# Reshaping a nanobody against ribosomal protein bL21

Our target was the bacterial large ribosomal subunit protein bL21.

Target sequence: MAKNISTMPQFDHYAIFKTGGKQYQALEGKTIAIEKLNAQQGEIVTFDTVLLRKVDNKVEIGQPYLQSTIKAIVVKHDKGPKIVVFKFKRRKKYRKKTGHRQLMTIIRVQSI

Starting nanobody sequence: EVQLVESGGGLVQAGGSLRLSCVASGITSSDNFLAWYRQPPGNERDWVATILERRTFYADSVKGRFTVSRDNAKNTLYLQMNSLEPEDTATYYCWDPKRSIWGQGTLVTVSS

Structure prediction before any mutation:
């Protein structure tokens, strides 16, 4: 047997929520990076835009949102990976190099 | 049934100190996850401090003046408030984020 097949971990306790126009997977006890929030380190944030929740083999799907909430604690604010954007105007010999790092908030999910 | 009961509020002169208590009845959180919030008169409820396991976190406005501690034997959360200022006048609430349970609040009035 020469072929290695990567097996996806089976998630049996997670939720999908939406904030800042983006969706995120929340796993209790794990950190995730989301769009920056106006909250301090150690502050508790609550998300009520929960799209899907799986607990103990029960899957709940919101229409559009579930009644449950996700609680998380703000770990820190940070900048994402640096993305270098080159702007070129060939005729004028314009060269403009700008660095861009998206502002993010790192949260640790406490309950789904 | 889980309940949170705050006490220790009162009238105090600026520069003074008070210690608030929050007694939790029922089953304690396994991750020691509780918070203090306050609602100044005519304003929204603001985060004050969080305890998570053995870590404590404070809002910038109270850092260095307020201290959170917990007595697990008495299932009691404390907020020691020193160097009180008139801006600290508020109803103080204890909150269990996992259960979404608030206490009834205790009023602190700081006179100038």

Every structure here, and every verdict on whether a replacement strengthened, weakened or maintained binding, came from computation rather than measurement.

## CDR2 and the neighbouring loops

We began with alanine 59 to leucine in the nanobody's CDR2, numbering sequentially along each chain. The alanine only grazed the target's Gln40. This design scored far below the starting sequence, our first baseline, and the model could not place it reliably. Leucine may have been awkward to accommodate in this setting, though such a faint contact explained little.

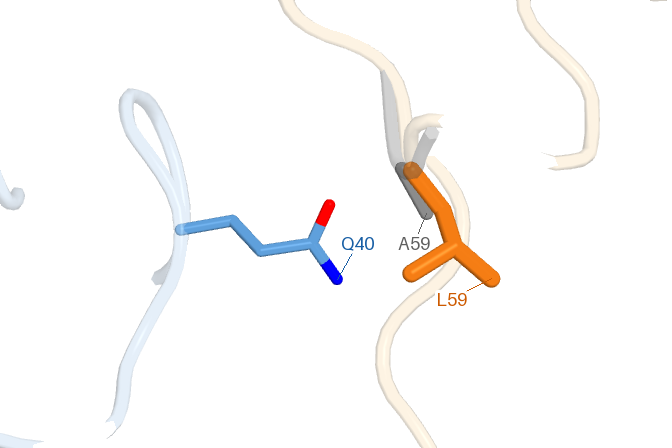
Alanine 59 to leucine near target Gln40, overlaid on the baseline pose, with the old side chain gray, the new one orange and the target blue. Dashes in these pictures mark polar contacts in a single prediction; some don't hold up in repeat predictions, and the text doesn't count them.

The next design paired alanine 59 to leucine with phenylalanine 57 to tyrosine, also in CDR2, where the ring lay against the target's Gly42 and Ile73. Predicted affinity decreased. Tyr57 kept those contacts and reached target Gln41, while Leu59 still only brushed target Gln40. The nanobody's Asp60 and the backbone of its Tyr58 gained hydrogen bonds to that same Gln40, so the contacts did not explain the decline.

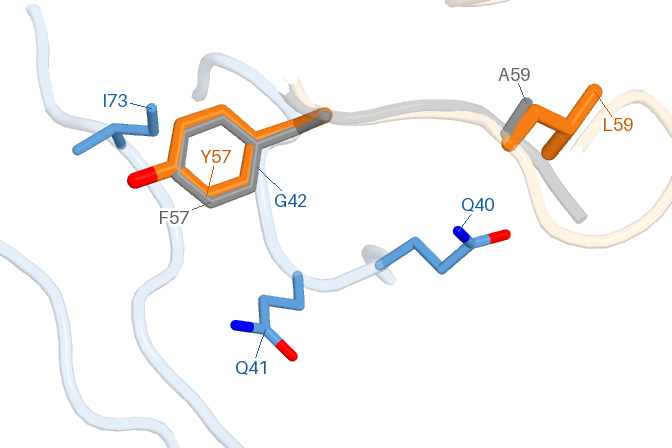
Phenylalanine 57 to tyrosine and alanine 59 to leucine, with target Gln40, Gln41, Gly42 and Ile73.

Then came aspartate 31 to tyrosine in CDR1, with leucine 52 to glutamine in CDR2. The aspartate had just reached the target's Gln110, and the leucine rested on both Gln110 and Ile73. By the model, this design was much less likely to bind. It found no dependable position, perhaps because a polar amide made a poor partner for Ile73, although the bulky tyrosine could also have been responsible.

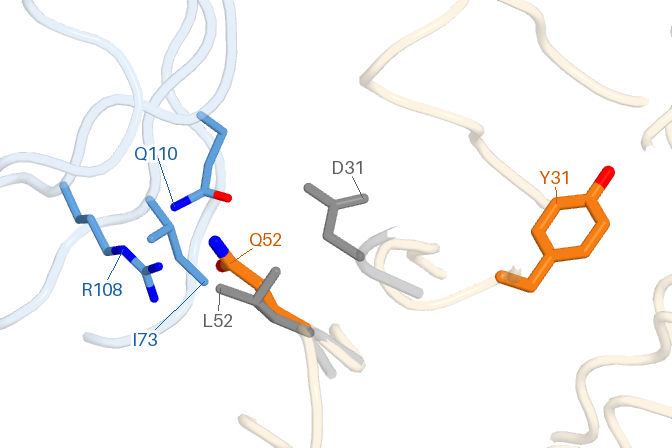
Leucine 52 to glutamine and aspartate 31 to tyrosine, overlaid on the baseline pose near target Ile73, Arg108 and Gln110.

Phenylalanine 57 to tyrosine returned alongside proline 97 to valine in CDR3. The proline touched target Ile44, and its backbone hydrogen-bonded to target Lys71. The design scored about level with the baseline, which we kept. Tyr57 again added target Gln41, and Val97 leaned on Ile44 and Lys71, but the lysine lost its hydrogen bonds to nanobody residues 97 and 100. Extra packing may have offset those losses.

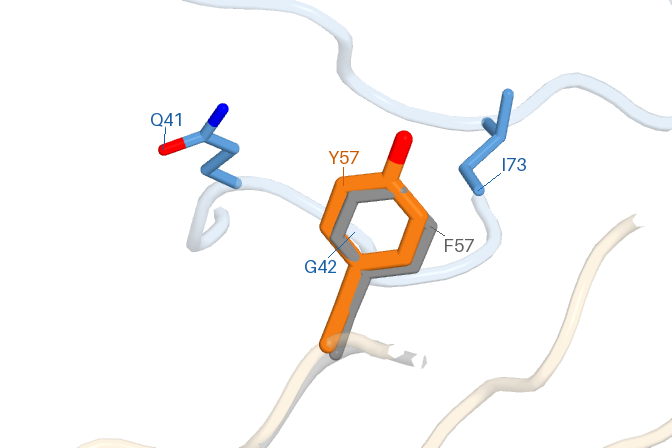
Phenylalanine 57 to tyrosine beside target Gln41, Gly42 and Ile73.

Next we had alanine 35 to tyrosine in CDR1, at the edge of target Ile44, and leucine 52 to asparagine, over target Ile73 and Gln110. Together they were expected to hurt badly. No convincing complex emerged. Crowding by the tyrosine and loss of the leucine's nonpolar surface were both plausible causes.

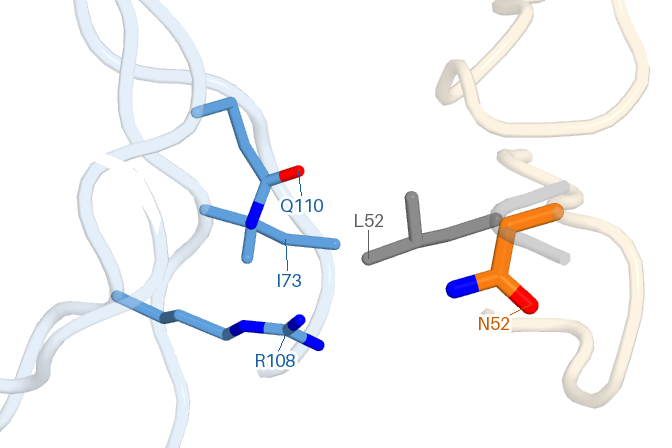
Leucine 52 to asparagine, overlaid on the baseline pose near target Ile73, Arg108 and Gln110.

## Around the target's Lys71 and Gln110

In CDR3, serine 100 to aspartate changed a residue that hydrogen-bonded to the target's Lys71. Predicted affinity increased, and this design became the baseline. Asp100 formed a salt bridge with the lysine, while the nanobody's Pro97 lost its backbone hydrogen bond there. Pairing opposite charges probably more than paid for that loss.

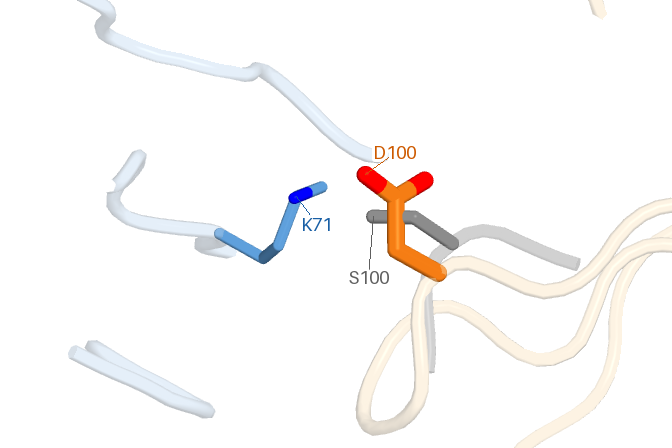
Serine 100 to aspartate beside target Lys71.

With Asp100 carried forward, we came to phenylalanine 33 to glutamine. This CDR1 ring sat against the target's Ile44 and Gln110. The design scored far below the baseline and had no trustworthy placement. A likely reading was that the isoleucine needed a nonpolar neighbour, which glutamine could not supply.

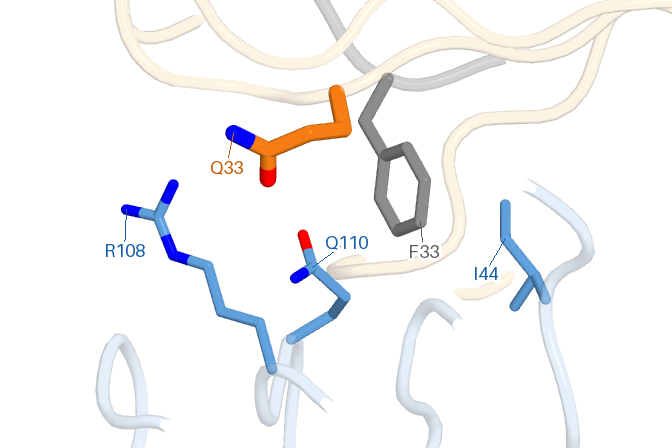
Phenylalanine 33 to glutamine, with target Ile44, Arg108 and Gln110.

What about phenylalanine 33 to leucine, together with lysine 98 to leucine? That CDR3 lysine had only skimmed target Ser111. This design was more likely to bind, by the model, and both replacements joined the baseline. Leu33 preserved the contacts with target Ile44 and Gln110, and Leu98 also settled against Gln110, although the nanobody's Leu52 eased away from target Ile73. Position 33 apparently did not require a ring, but we could not divide the credit between the two leucines.

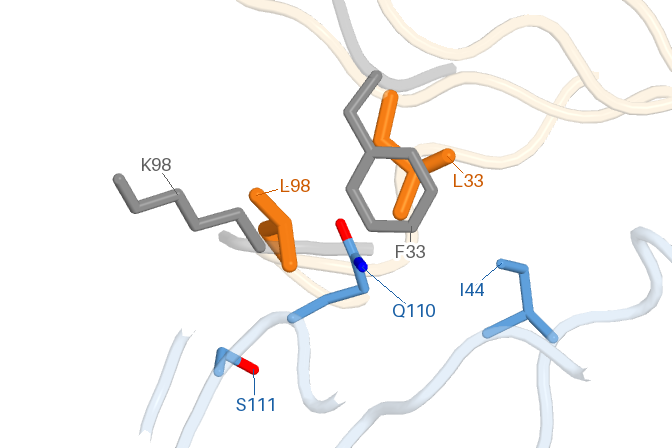
Phenylalanine 33 to leucine and lysine 98 to leucine, with target Ile44, Gln110 and Ser111.

## The strands carrying the target's Gly42, Ile44 and Ile73

Back in CDR2, leucine 52 to isoleucine came with phenylalanine 57 to arginine. The leucine now lightly touched target Ile73 and Gln110, while the ring covered target Gln41, Gly42 and Ile73. Predicted affinity decreased sharply, and the model settled on no clear arrangement. Glycine leaves backbone exposed for a flat ring to lie on, and a flexible, charged arginine may have suited that patch poorly. The isoleucine's effect could not be separated.

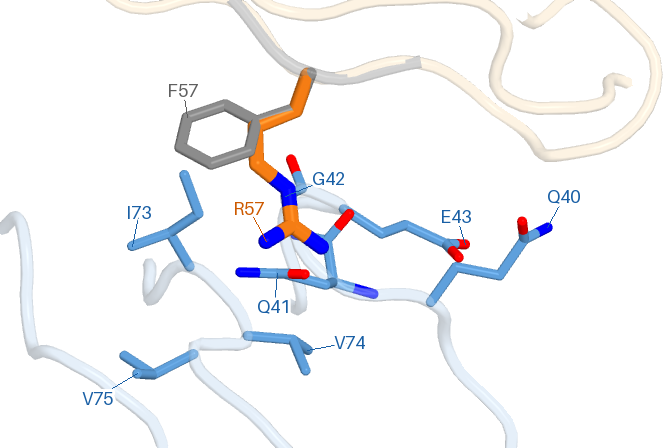
Phenylalanine 57 to arginine, overlaid on the baseline pose around target Gln41, Gly42 and Ile73.

In CDR3, proline 97 to glutamine accompanied aspartate 100 to tryptophan. In this baseline the proline touched target Ile44 and had regained its backbone bond to target Lys71, which the aspartate now scarcely reached. The pair was expected to hurt greatly. No reliable complex formed, possibly because it put a polar group by Ile44 while trading a negative charge for bulk near the lysine.

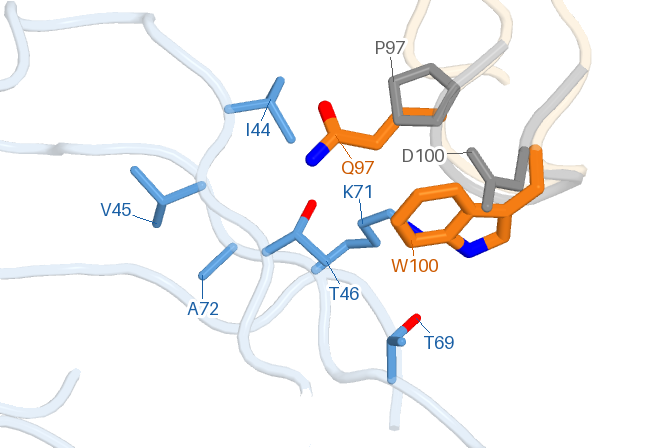
Aspartate 100 to tryptophan and proline 97 to glutamine, overlaid on the baseline pose around target Ile44, Thr46 and Lys71.

Phenylalanine 57 to isoleucine changed only the ring spanning target Gln41, Gly42 and Ile73. It scored below the baseline. Ile57 held just Gly42, although the nanobody's Leu52 regained Ile73. Being nonpolar seemed insufficient here, and the ring's breadth probably mattered.

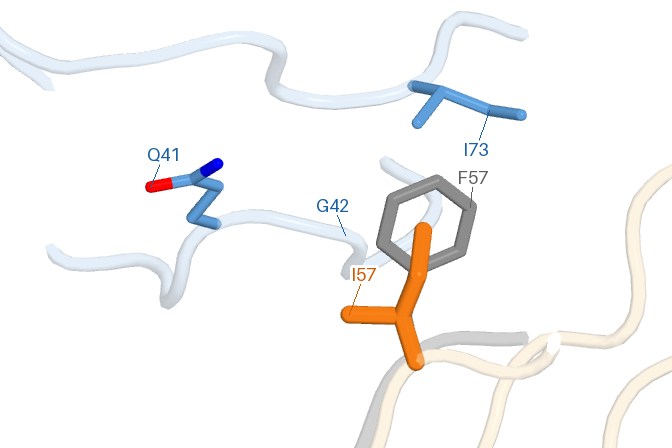
Phenylalanine 57 to isoleucine beside target Gln41, Gly42 and Ile73.

Another design combined threonine 50 to leucine with phenylalanine 57 to tyrosine. The CDR2 threonine hydrogen-bonded to the backbone of target Gly42, the residue beneath the ring. The model judged binding much less likely and offered no firm placement. Since Tyr57 had been accommodated before, suspicion fell on the leucine, whose side chain cannot hydrogen-bond, though it was not tested alone.

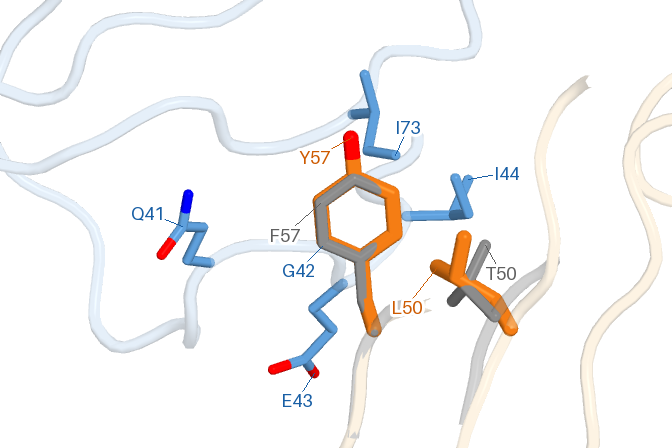
Phenylalanine 57 to tyrosine and threonine 50 to leucine, overlaid on the baseline pose around target Gly42, Ile44 and Ile73.

Tryptophan 95 to phenylalanine then arrived with aspartate 100 to glutamate. The CDR3 tryptophan pressed against target Ile44 and Lys71, while the aspartate grazed that lysine. This design scored far below the baseline. Glu100 lay against Lys71 and made a salt bridge, but Phe95 kept no consistent hold on the target. The smaller ring probably fell short, and the charge pair apparently could not compensate.

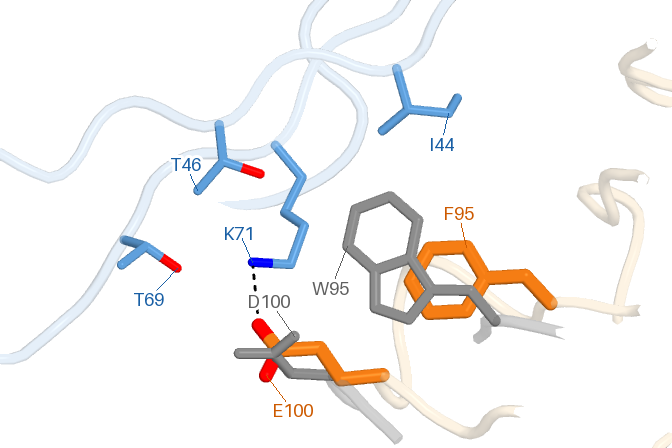
Tryptophan 95 to phenylalanine and aspartate 100 to glutamate, with target Ile44, Thr46, Thr69 and Lys71.

We next saw leucine 52 to asparagine on its own, where the leucine made only glancing contact with target Ile73 and Gln110. There was a large decrease in predicted affinity. The nanobody adopted a different pose, with Asn52 hydrogen-bonded to the backbone of target Gln41. Even a lightly engaged leucine may therefore have helped set the orientation.

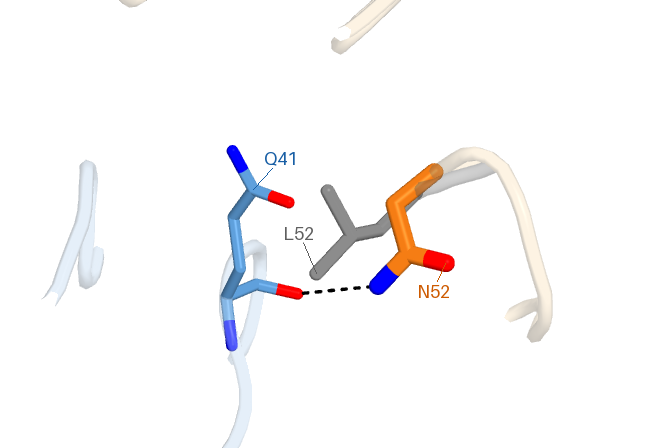
Leucine 52 to asparagine near target Gln41, with the baseline nanobody overlaid on the new pose.

Proline 97 to isoleucine revisited the residue that touched target Ile44 and bonded through its backbone to target Lys71. This replacement was expected to hurt. Ile97 contacted both, and the nanobody's Asp100 moved against the lysine, but the backbone hydrogen bond disappeared. Perhaps this larger side chain did not fit well enough to repay the loss.

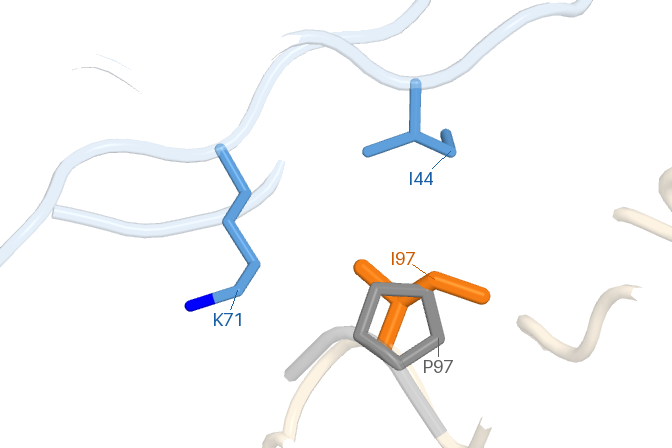
Proline 97 to isoleucine beside target Ile44 and Lys71.

Leucine 33 to tyrosine put a ring back at the CDR1 contact with target Ile44 and Gln110. Binding became far less likely, by the model, and the placement was uncertain. Phenylalanine had fitted here in earlier baselines, so the added hydroxyl, with its length and polarity, was a plausible cause.

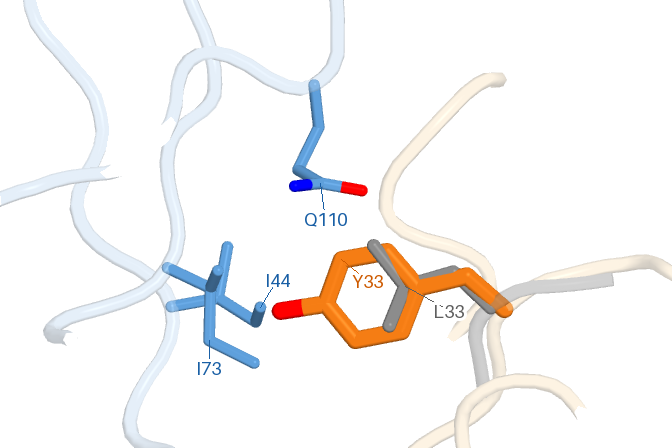
Leucine 33 to tyrosine, overlaid on the baseline pose near target Ile44, Ile73 and Gln110.

Threonine 50 to glutamine altered the hydrogen-bond partner of the target's Gly42 backbone. Predicted affinity decreased steeply, with no well-defined complex. Glutamine can also donate a hydrogen bond, but its longer side chain probably could not reproduce threonine's geometry.

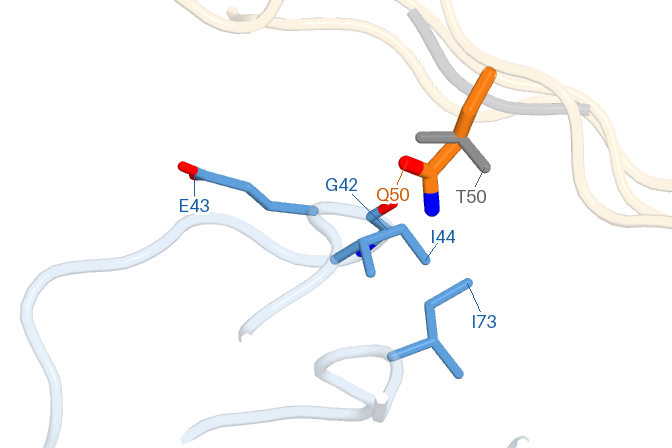
Threonine 50 to glutamine, overlaid on the baseline pose near target Gly42, Glu43, Ile44 and Ile73.

## From the target's Gln40 loop across to Lys71

Alanine 59 to leucine now appeared with proline 97 to valine. The alanine brushed target Gln40, and the proline met target Ile44 and hydrogen-bonded to target Lys71. The design scored above the baseline and took its place. Val97 rested on both Ile44 and Lys71, without the backbone bond. Leu59 still hardly touched Gln40, but the nanobody's Tyr58 backbone gained a hydrogen bond to it, and its Asp60 added both a hydrogen bond and packing.

Valine may have fitted where the larger isoleucine did not, and Leu59 may have acted through its neighbours. Yet neither had improved an earlier design, and similar Gln40 bonds had accompanied a decline. The benefit seemed to depend on the surrounding sequence, and neither replacement could claim it alone.

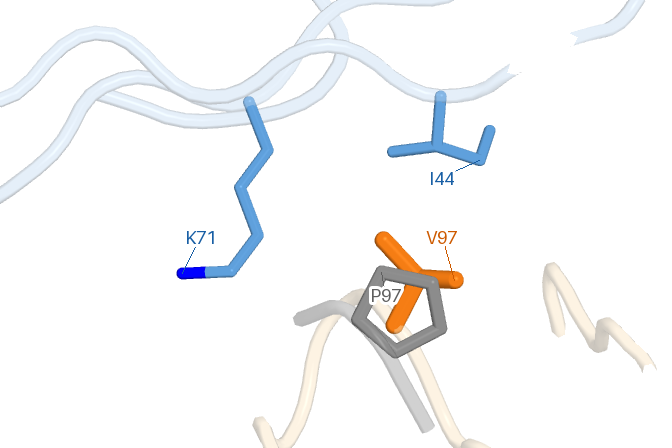
Proline 97 to valine beside target Ile44 and Lys71.

From there, phenylalanine 57 to arginine was combined with valine 97 to serine. The ring covered target Gln41, Gly42 and Ile73, and the valine met target Ile44 and Lys71. These replacements were expected to hurt severely, and the model could not seat the nanobody with confidence. Losing nonpolar packing in both loops was a likely explanation, though their shares were unknown.

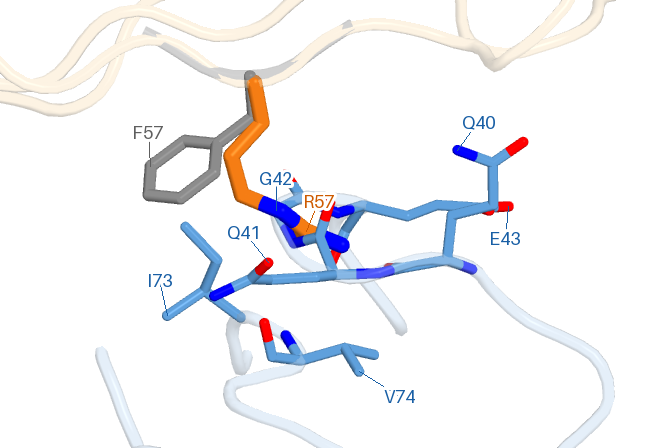
Phenylalanine 57 to arginine, overlaid on the baseline pose around target Gln41, Gly42 and Ile73.

## The interface as a whole

The best design carried phenylalanine 33 to leucine, alanine 59 to leucine, proline 97 to valine, lysine 98 to leucine and serine 100 to aspartate. It scored far above the start, and its interface was predicted with moderate confidence.

Final nanobody sequence: EVQLVESGGGLVQAGGSLRLSCVASGITSSDNLLAWYRQPPGNERDWVATILERRTFYLDSVKGRFTVSRDNAKNTLYLQMNSLEPEDTATYYCWDVLRDIWGQGTLVTVSS

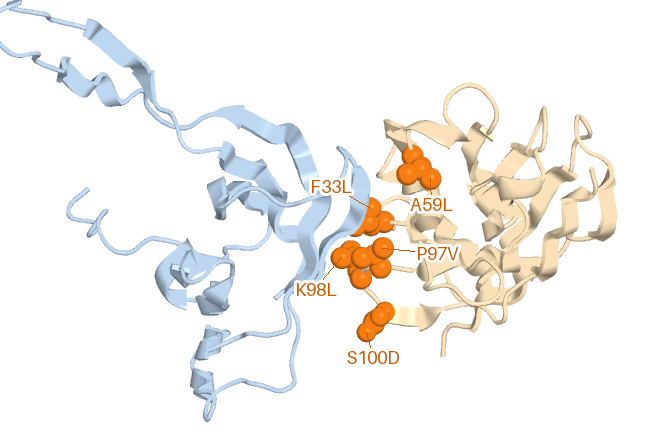
The whole final complex, with the target pale blue, the nanobody pale orange and the side chains that differ from the start as orange spheres.

So what did this target want? The predictions favored nonpolar cover for its Ile44, supplied by the nanobody's Leu33, a large Trp95 and a compact Val97, with Leu33 and Leu98 against its Gln110. They also favored a negative charge at nanobody position 100, facing target Lys71.

Around target Gly42, they preferred a short hydrogen-bond donor at nanobody position 50, a broad aromatic ring at 57 and leucine at 52. The framework's Trp47, never varied, lay across target Gln40, Gly42 and Glu43, while the nanobody's Asp60 and Tyr58 backbone held Gln40.

On the nanobody side, the predictions argued against glutamine or tyrosine at 33, longer side chains at 50, polar amides at 52 and isoleucine at 57 or 97. Arginine at 57, a smaller ring at 95 and polar residues at 97 also looked unfavorable, though each appeared only in paired replacements. Leucine at 59 was favored only alongside Val97 in the later sequence, so it was no general recipe for this surface.